# Designing a minibinder for a bacterial cytochrome c subunit

The target is the cytochrome c subunit of 4-cresol dehydrogenase [hydroxylating] from Pseudomonas putida.

Target sequence: DSQWGSGKNLYDKVCGHCHKPEVGVGPVLEGRGLPEAYIKDIVRNGFRAMPAFPASYVDDESLTQVAEYLSSLPAPAAQP

Starting binder sequence: QSLFDLALEMAKENGSKYPHGTESKRTGKRMIRRMMKGFKGESEMVSIKRELLRLIDNTDDPVEIERLLHIMIYAIAIYSKRNQ

Predicted structure:
């Protein structure tokens, strides 16, 4: 079992608090077809205000699941 | 050990390998407030928000503001893991 149980759970509980369109702190992730390897690279290394997350907190299986989940979602509509 | 102290420890051990951005007090405080979406009424998170806003007000160093944002994000992760 993955640490977070599903990609949706990881997204809803952690990533979405910055990355959901209605929050607007981080870039929108859904529907972009982001490669799993790219997501893992950014999560493990961090990028500016986004800190690195060690595997003890977000395991590789959960990252695989979130990458699949995000790719399953439609891209958001164009914003005004 | 408080949620703030746990998040602070995580920020000391981790961070970001890529160059730090330029963060202002205004931008940093806005990001903190927006990240609180979904945590209204959660006392530990409200306490974290209050302390981080105070700390942002007491610094002009954009690197320190970025570090405070890391603390907020780690607090979210720790809190969410507990309530999974």
């Amino acid at each position: 079992d993955s640490q977070w149980g599903s990609g949706k759970n990881l997204y809803d509980k952690v990533c979405g608090h910055c990355h959901k369109p209605e929050v607007g702190v981080g870039p929108v992730l859904e529907g972009r077809g982001l490669p799993e390897a790219y997501i893992k690279d950014i999560v493990r290394n961090g990028f500016r205000a986004m800190p690195a997350f060690p595997a003890s907190y977000v395991d590789d299986e959960s990252l695989t699941q979130v990458a699949e989940y995000l790719s399953s979602l439609p891209a958001p509509a164009a914003q005004p | 050990q408080s949620l703030f102290d746990l998040a602070l420890e995580m920020a000391k051990e981790n961070g970001s390998k890529y160059p730090h951005g330029t963060e202002s007090k205004r931008t940093g405080k806005r990001m903190i407030r927006r990240m609180m979406k979904g945590f209204k009424g959660e006392s530990e998170m409200v306490s974290i928000k209050r302390e981080l806003l105070r700390l942002i007000d007491n610094t002009d160093d954009p690197v320190e503001i970025e570090r405070l944002l890391h603390i907020m994000i780690y607090a979210i992760a720790i809190y969410s893991k507990r309530n999974q």

Every structure and every effect on binding described here is predicted by computation, not measured.

The first design carries M10L+E66W, and with these in place the modelled binder appears to underperform the starting sequence, which remains the running best. Leu10 lies against the target's Pro54 and Tyr57 as methionine did, but Trp66 only grazes the target's Arg48, against which glutamate had rested. Removing a negative charge beside that arginine may be costly, though the two substitutions cannot be judged separately.

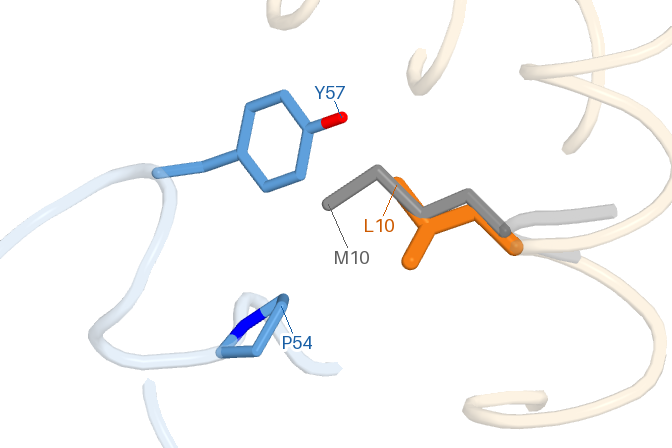
M10L beside the target's Pro54 and Tyr57, with the old side chain in gray, the new one in orange and target residues in blue. Each close-up shows one of several predicted models, with close polar atoms joined by dashes; the description keeps to bonds found in a majority of the models.

The predicted complex with the binder bearing G15F+A77F is likely no different in strength from that of the running best. Ala77 touches only the target's Phe53, whereas Phe77 also reaches Trp4, Val14 and Tyr57. Binder position 15, however, loses its backbone hydrogen bond to the target's Ala52. A gain and a loss may be cancelling, and neither substitution is kept.

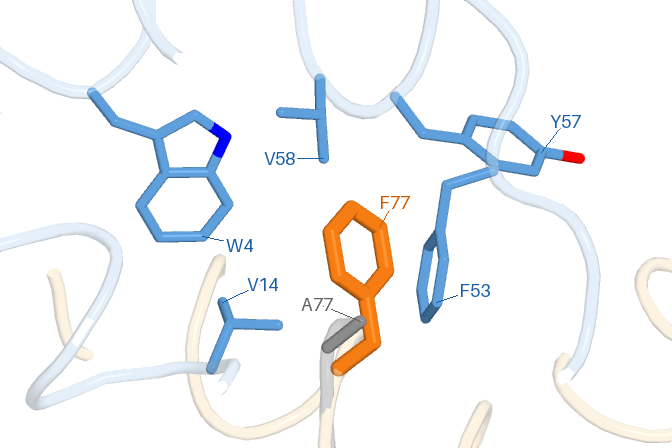
A77F among the target's Trp4, Val14, Phe53, Tyr57 and Val58.

After H70R+R82K, the binder is expected to show parity in affinity with the running best, which stands. Arg70 does what histidine did, hydrogen-bonding to the backbone of the target's Arg48 and resting on Ala49 and Pro51. Position 82 makes no lasting contact with either side chain.

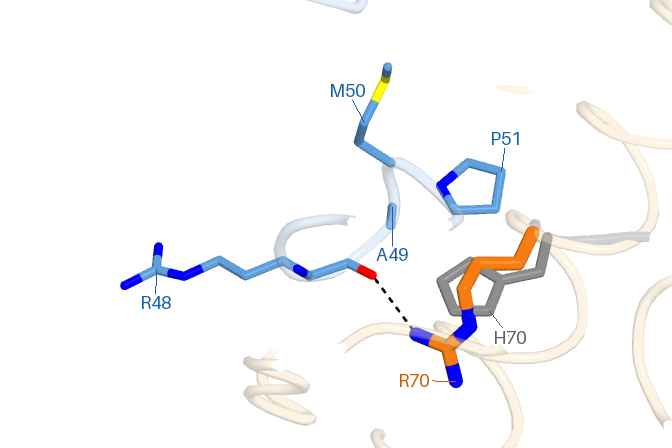
H70R beside the target's Arg48, Ala49, Met50 and Pro51.

If the binder is given P19Q+M35F, it is predicted to bind the target worse, and the pair is dropped. Position 19 stays at the fringe of the interface. Phe35 keeps methionine's contact with the target's Cys18 but trades Val25 for His17, and the binder's Met10 leaves the target's Pro54 and Tyr57. Either a rigid ring at 35 or a loop freed of its proline could be shifting the fit.

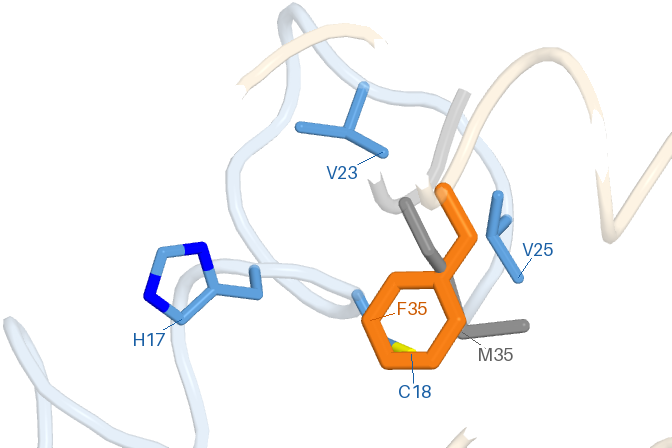
M35F near the target's His17, Cys18, Val23 and Val25.

With A77V+S80N in place, the modelled binder appears to outbind the running best, and both substitutions are carried forward. Val77 exchanges alanine's contact with the target's Phe53 for Trp4, Val14 and Tyr57. Asn80, like serine, lies against the target's Trp4 and Lys13 and hydrogen-bonds to the Lys13 backbone. Better filling of a hydrophobic patch is a plausible explanation, although neither substitution is tested alone.

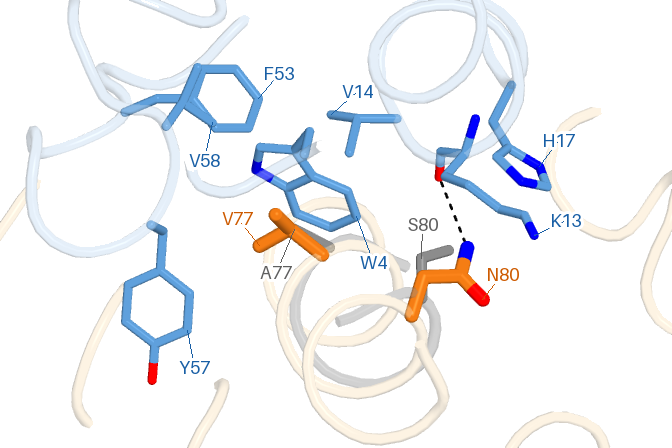
A77V+S80N with target residues including Trp4, Lys13, Val14 and Tyr57.

The computed complex with the binder bearing H70R+N80S is likely about as tight as with the running best, so neither substitution is adopted. Ser80 reproduces the contacts of asparagine. Arg70 keeps the target's Pro51 but here loses Ala49 and the hydrogen bond to Arg48. Either small polar residue seems acceptable at position 80.

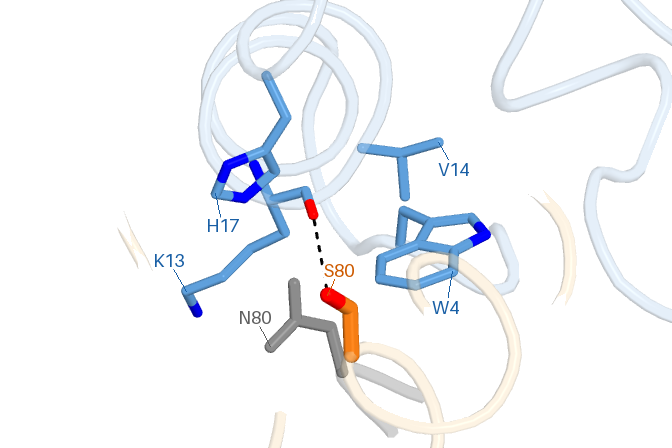
N80S beside the target's Trp4, Lys13, Val14 and His17.

After M31R, the binder shows a predicted loss in affinity relative to the running best, and methionine stays. Arg31 still lies on the target's Val25 and adds a hydrogen bond to its backbone, but the binder's Arg34 loses its packing against the target's Val23, and Met35 its hydrogen bond to the target's His17. The new bond may not repay that disturbance in this design.

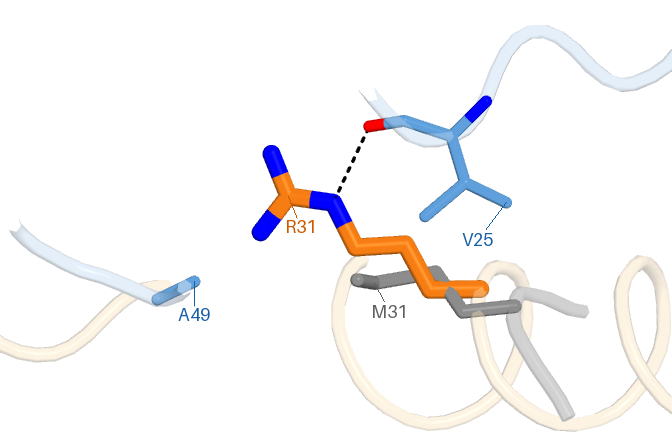
M31R near the target's Val25 and Ala49.

Given G21W, the binder is expected to bind the target slightly better, and this design becomes the running best. Gly21 only brushes the target's Arg48, and Trp21 has no stable contact, so direct packing does not explain the gain. The loop may settle differently without its flexible glycine, since the binder's neighbouring His20 now meets the target's Arg48.

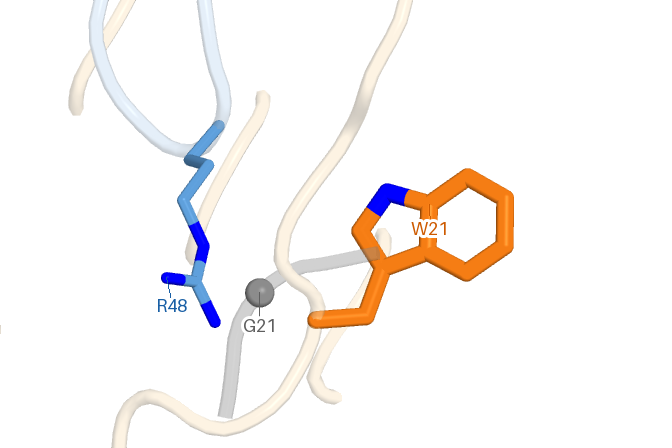
G21W shown with the target's Arg48.

With Y18K+M35S in place, the binder appears in prediction to match the running best, which is retained. Tyr18 lies on the target's Phe47 and pairs backbone to backbone with Arg48, whereas Lys18 turns to the target's Asn45, Gly46 and Ala52. Ser35 gives up packing against the target's Cys18 and Val25 but adds a hydrogen bond to the His17 backbone. The new contacts may offset the lost ones.

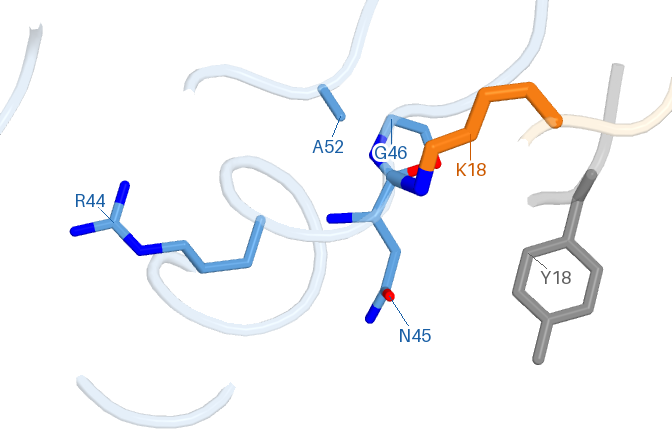
Y18K near the target's Arg44, Asn45, Gly46 and Ala52, with the old binder superimposed on the new pose.

The complex formed by the target and the binder bearing M31R+H70R is predicted to be tighter than with the running best, and both substitutions are kept. Arg31 rests on the target's Val25 and Arg70 on its Pro51, as their predecessors did, while histidine's hydrogen bond to the target's Ala49 backbone disappears. These contacts do not account for the gain. Because M31R alone was unfavorable earlier, its effect seems to depend on its company, perhaps Arg70 or Trp21 of the binder.

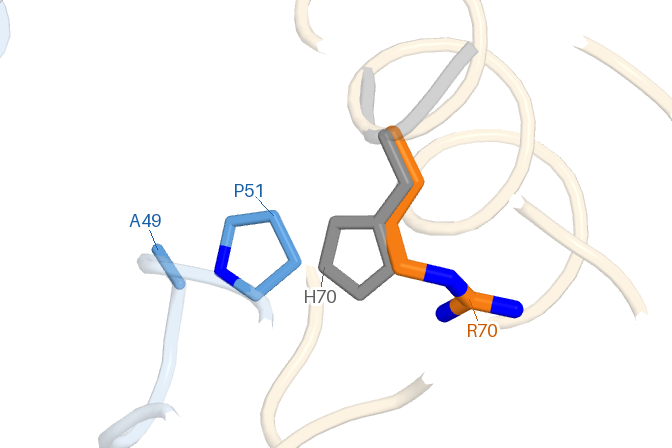
H70R beside the target's Ala49 and Pro51.

After Y18K alone, the binder is expected to lose affinity relative to the running best, so tyrosine stays. Lys18 gives up the target's Phe47 and Arg48, and this time finds no other partner. The binder's Gly15 and Ser16 also lose hydrogen bonds to the backbone of the target's Ala52 and Phe47, respectively. Lysine seems to unseat the loop, a cost that the earlier Y18K design may have recovered through new contacts.

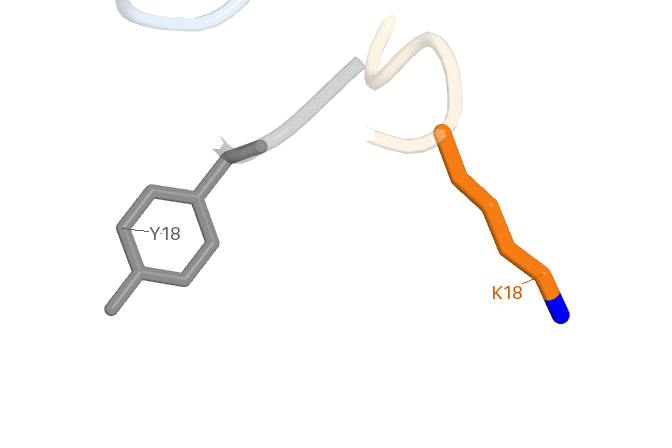
Y18K with the old binder superimposed on the new pose and no target residue near enough to draw.

If the binder is given S16E+R70L, it is predicted to bind far worse, and the design is set aside. Ser16 hydrogen-bonds to the backbone of the target's Phe47, Arg48 and Met50, while Glu16 holds no steady contact, and neighbouring backbone pairings break. Leu70 still touches the target's Pro51. A long, charged side chain probably cannot sit where serine does, though R70L may share the blame.

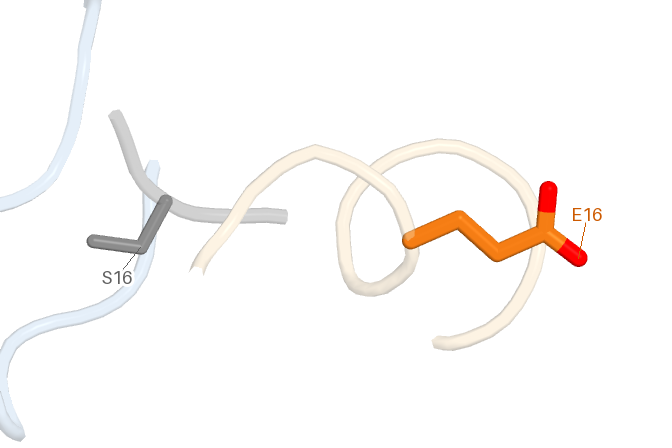
S16E with the old binder overlaid on the new pose and no target residue within drawing range.

With Y18E+R34L in place, the modelled binder appears to match the running best and does not replace it. Glu18 preserves the contact with the target's Phe47 and the backbone pairing with Arg48, and adds a salt bridge to that arginine, so an aromatic ring seems unnecessary here. Leu34 keeps the target's Val25 but loses arginine's packing and hydrogen bond at Val23, which may cancel any benefit.

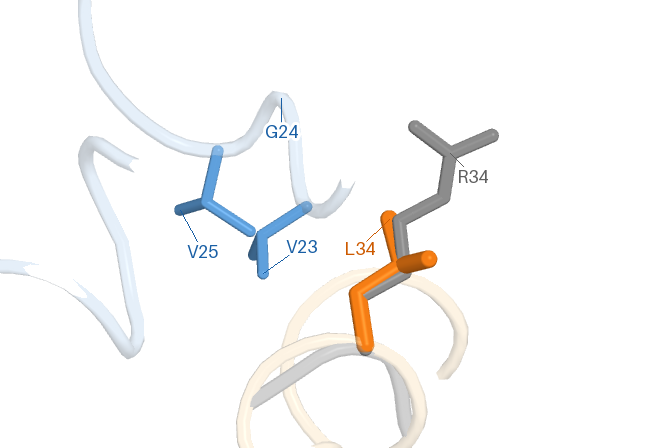
R34L beside the target's Val23, Gly24 and Val25.

The computed complex with the binder bearing Y18K+K81I is likely far looser than with the running best, and the pair is discarded. Lys18 again leaves the target, and nearby loop hydrogen bonds go with it. Ile81 retains the target's Trp4 and Tyr57 but not Gln3. The loss exceeds that of Y18K alone, suggesting that the longer, charged lysine suits position 81 better, at least in this setting.

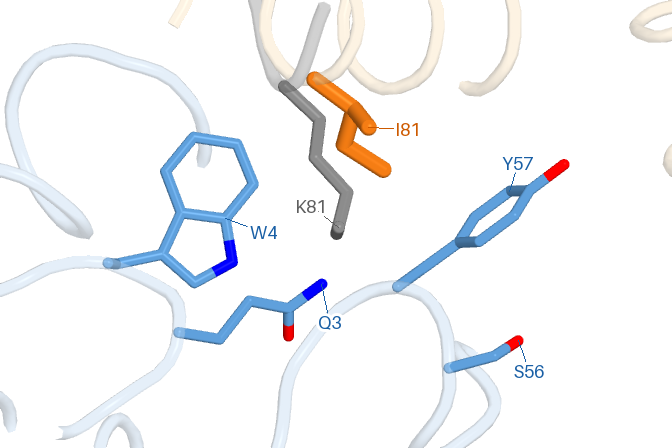
K81I near the target's Gln3, Trp4, Ser56 and Tyr57.

After Y74L, the binder shows a computed loss in affinity, and the running best stands. Both side chains lie on the target's Pro51, but only tyrosine has a hydroxyl to offer the backbone of Ala52. The binder's Asn14 picks up a bond to that backbone, while its Gly15 and Tyr18 lose their backbone pairings. Tyr74 therefore seems to help position the loop as well as grip the target.

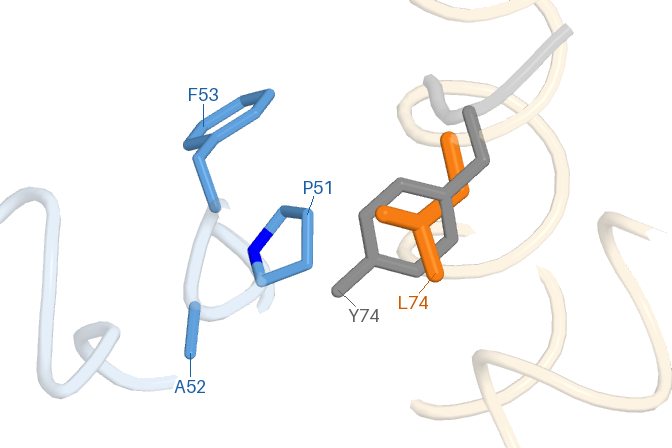
Y74L beside the target's Pro51, Ala52 and Phe53.

Given H20N+R31L, the binder is expected to bind the target worse, and neither substitution is kept. Asn20 scarcely reaches the target's Arg48, on which histidine rested, and the backbone pairing with that arginine slips from the binder's Tyr18 to Lys17. Leu31 still meets the target's Val25. A shifted loop is a possible cause, but removing the charge at position 31 may also matter.

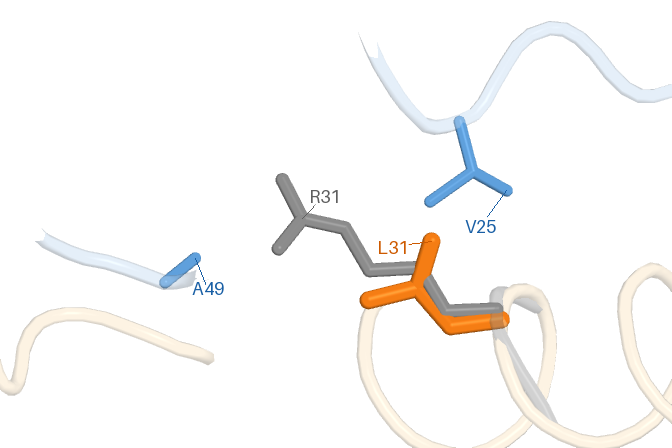
R31L near the target's Val25 and Ala49.

The best design overall carries G21W+M31R+H70R+A77V+S80N. It is predicted to bind far better than the starting binder, and its interface is modelled with confidence.

Final binder sequence: QSLFDLALEMAKENGSKYPHWTESKRTGKRRIRRMMKGFKGESEMVSIKRELLRLIDNTDDPVEIERLLRIMIYAIVIYNKRNQ

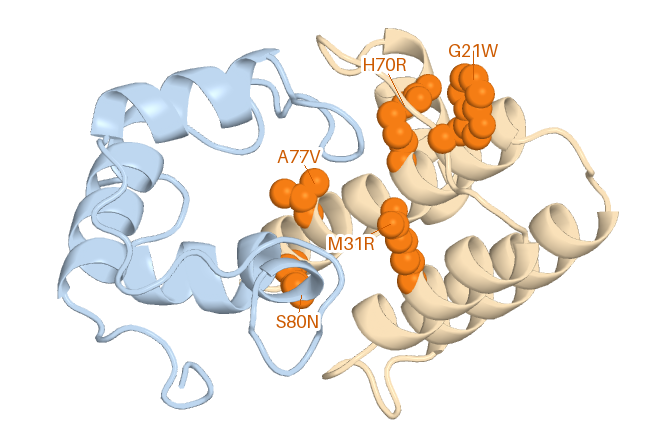
The whole final complex, with the target in pale blue, the binder in pale orange and the side chains that differ from the start as orange spheres.

The predictions favor a binder whose loop at positions 15 to 18 hydrogen-bonds to the target's backbone between Asn45 and Ala52. That arrangement holds with glycine at 15, a small hydroxyl-bearing serine at 16 and tyrosine or glutamate at 18, with histidine at 20 against the target's Arg48. Tryptophan at 21 helps slightly, probably indirectly.

Along the binder's fourth helix, they favor tyrosine at 74 for both packing and hydrogen bonding, and valine at 77 against the target's hydrophobic Trp4, Val14 and Tyr57, accompanied by a small polar residue at 80 and lysine at 81. The binder's Arg31, Arg34 and Met35 cover the target's His17, Cys18, Val23 and Val25, though arginine at 31 is favored only in the design that also has Arg70 and Trp21.

The clearest things to avoid are leucine at 74 and uncompensated lysine at 18, along with the pair S16E+R70L. Each breaks backbone pairings of the binder's loop, and each lowers predicted affinity even as new contacts form elsewhere.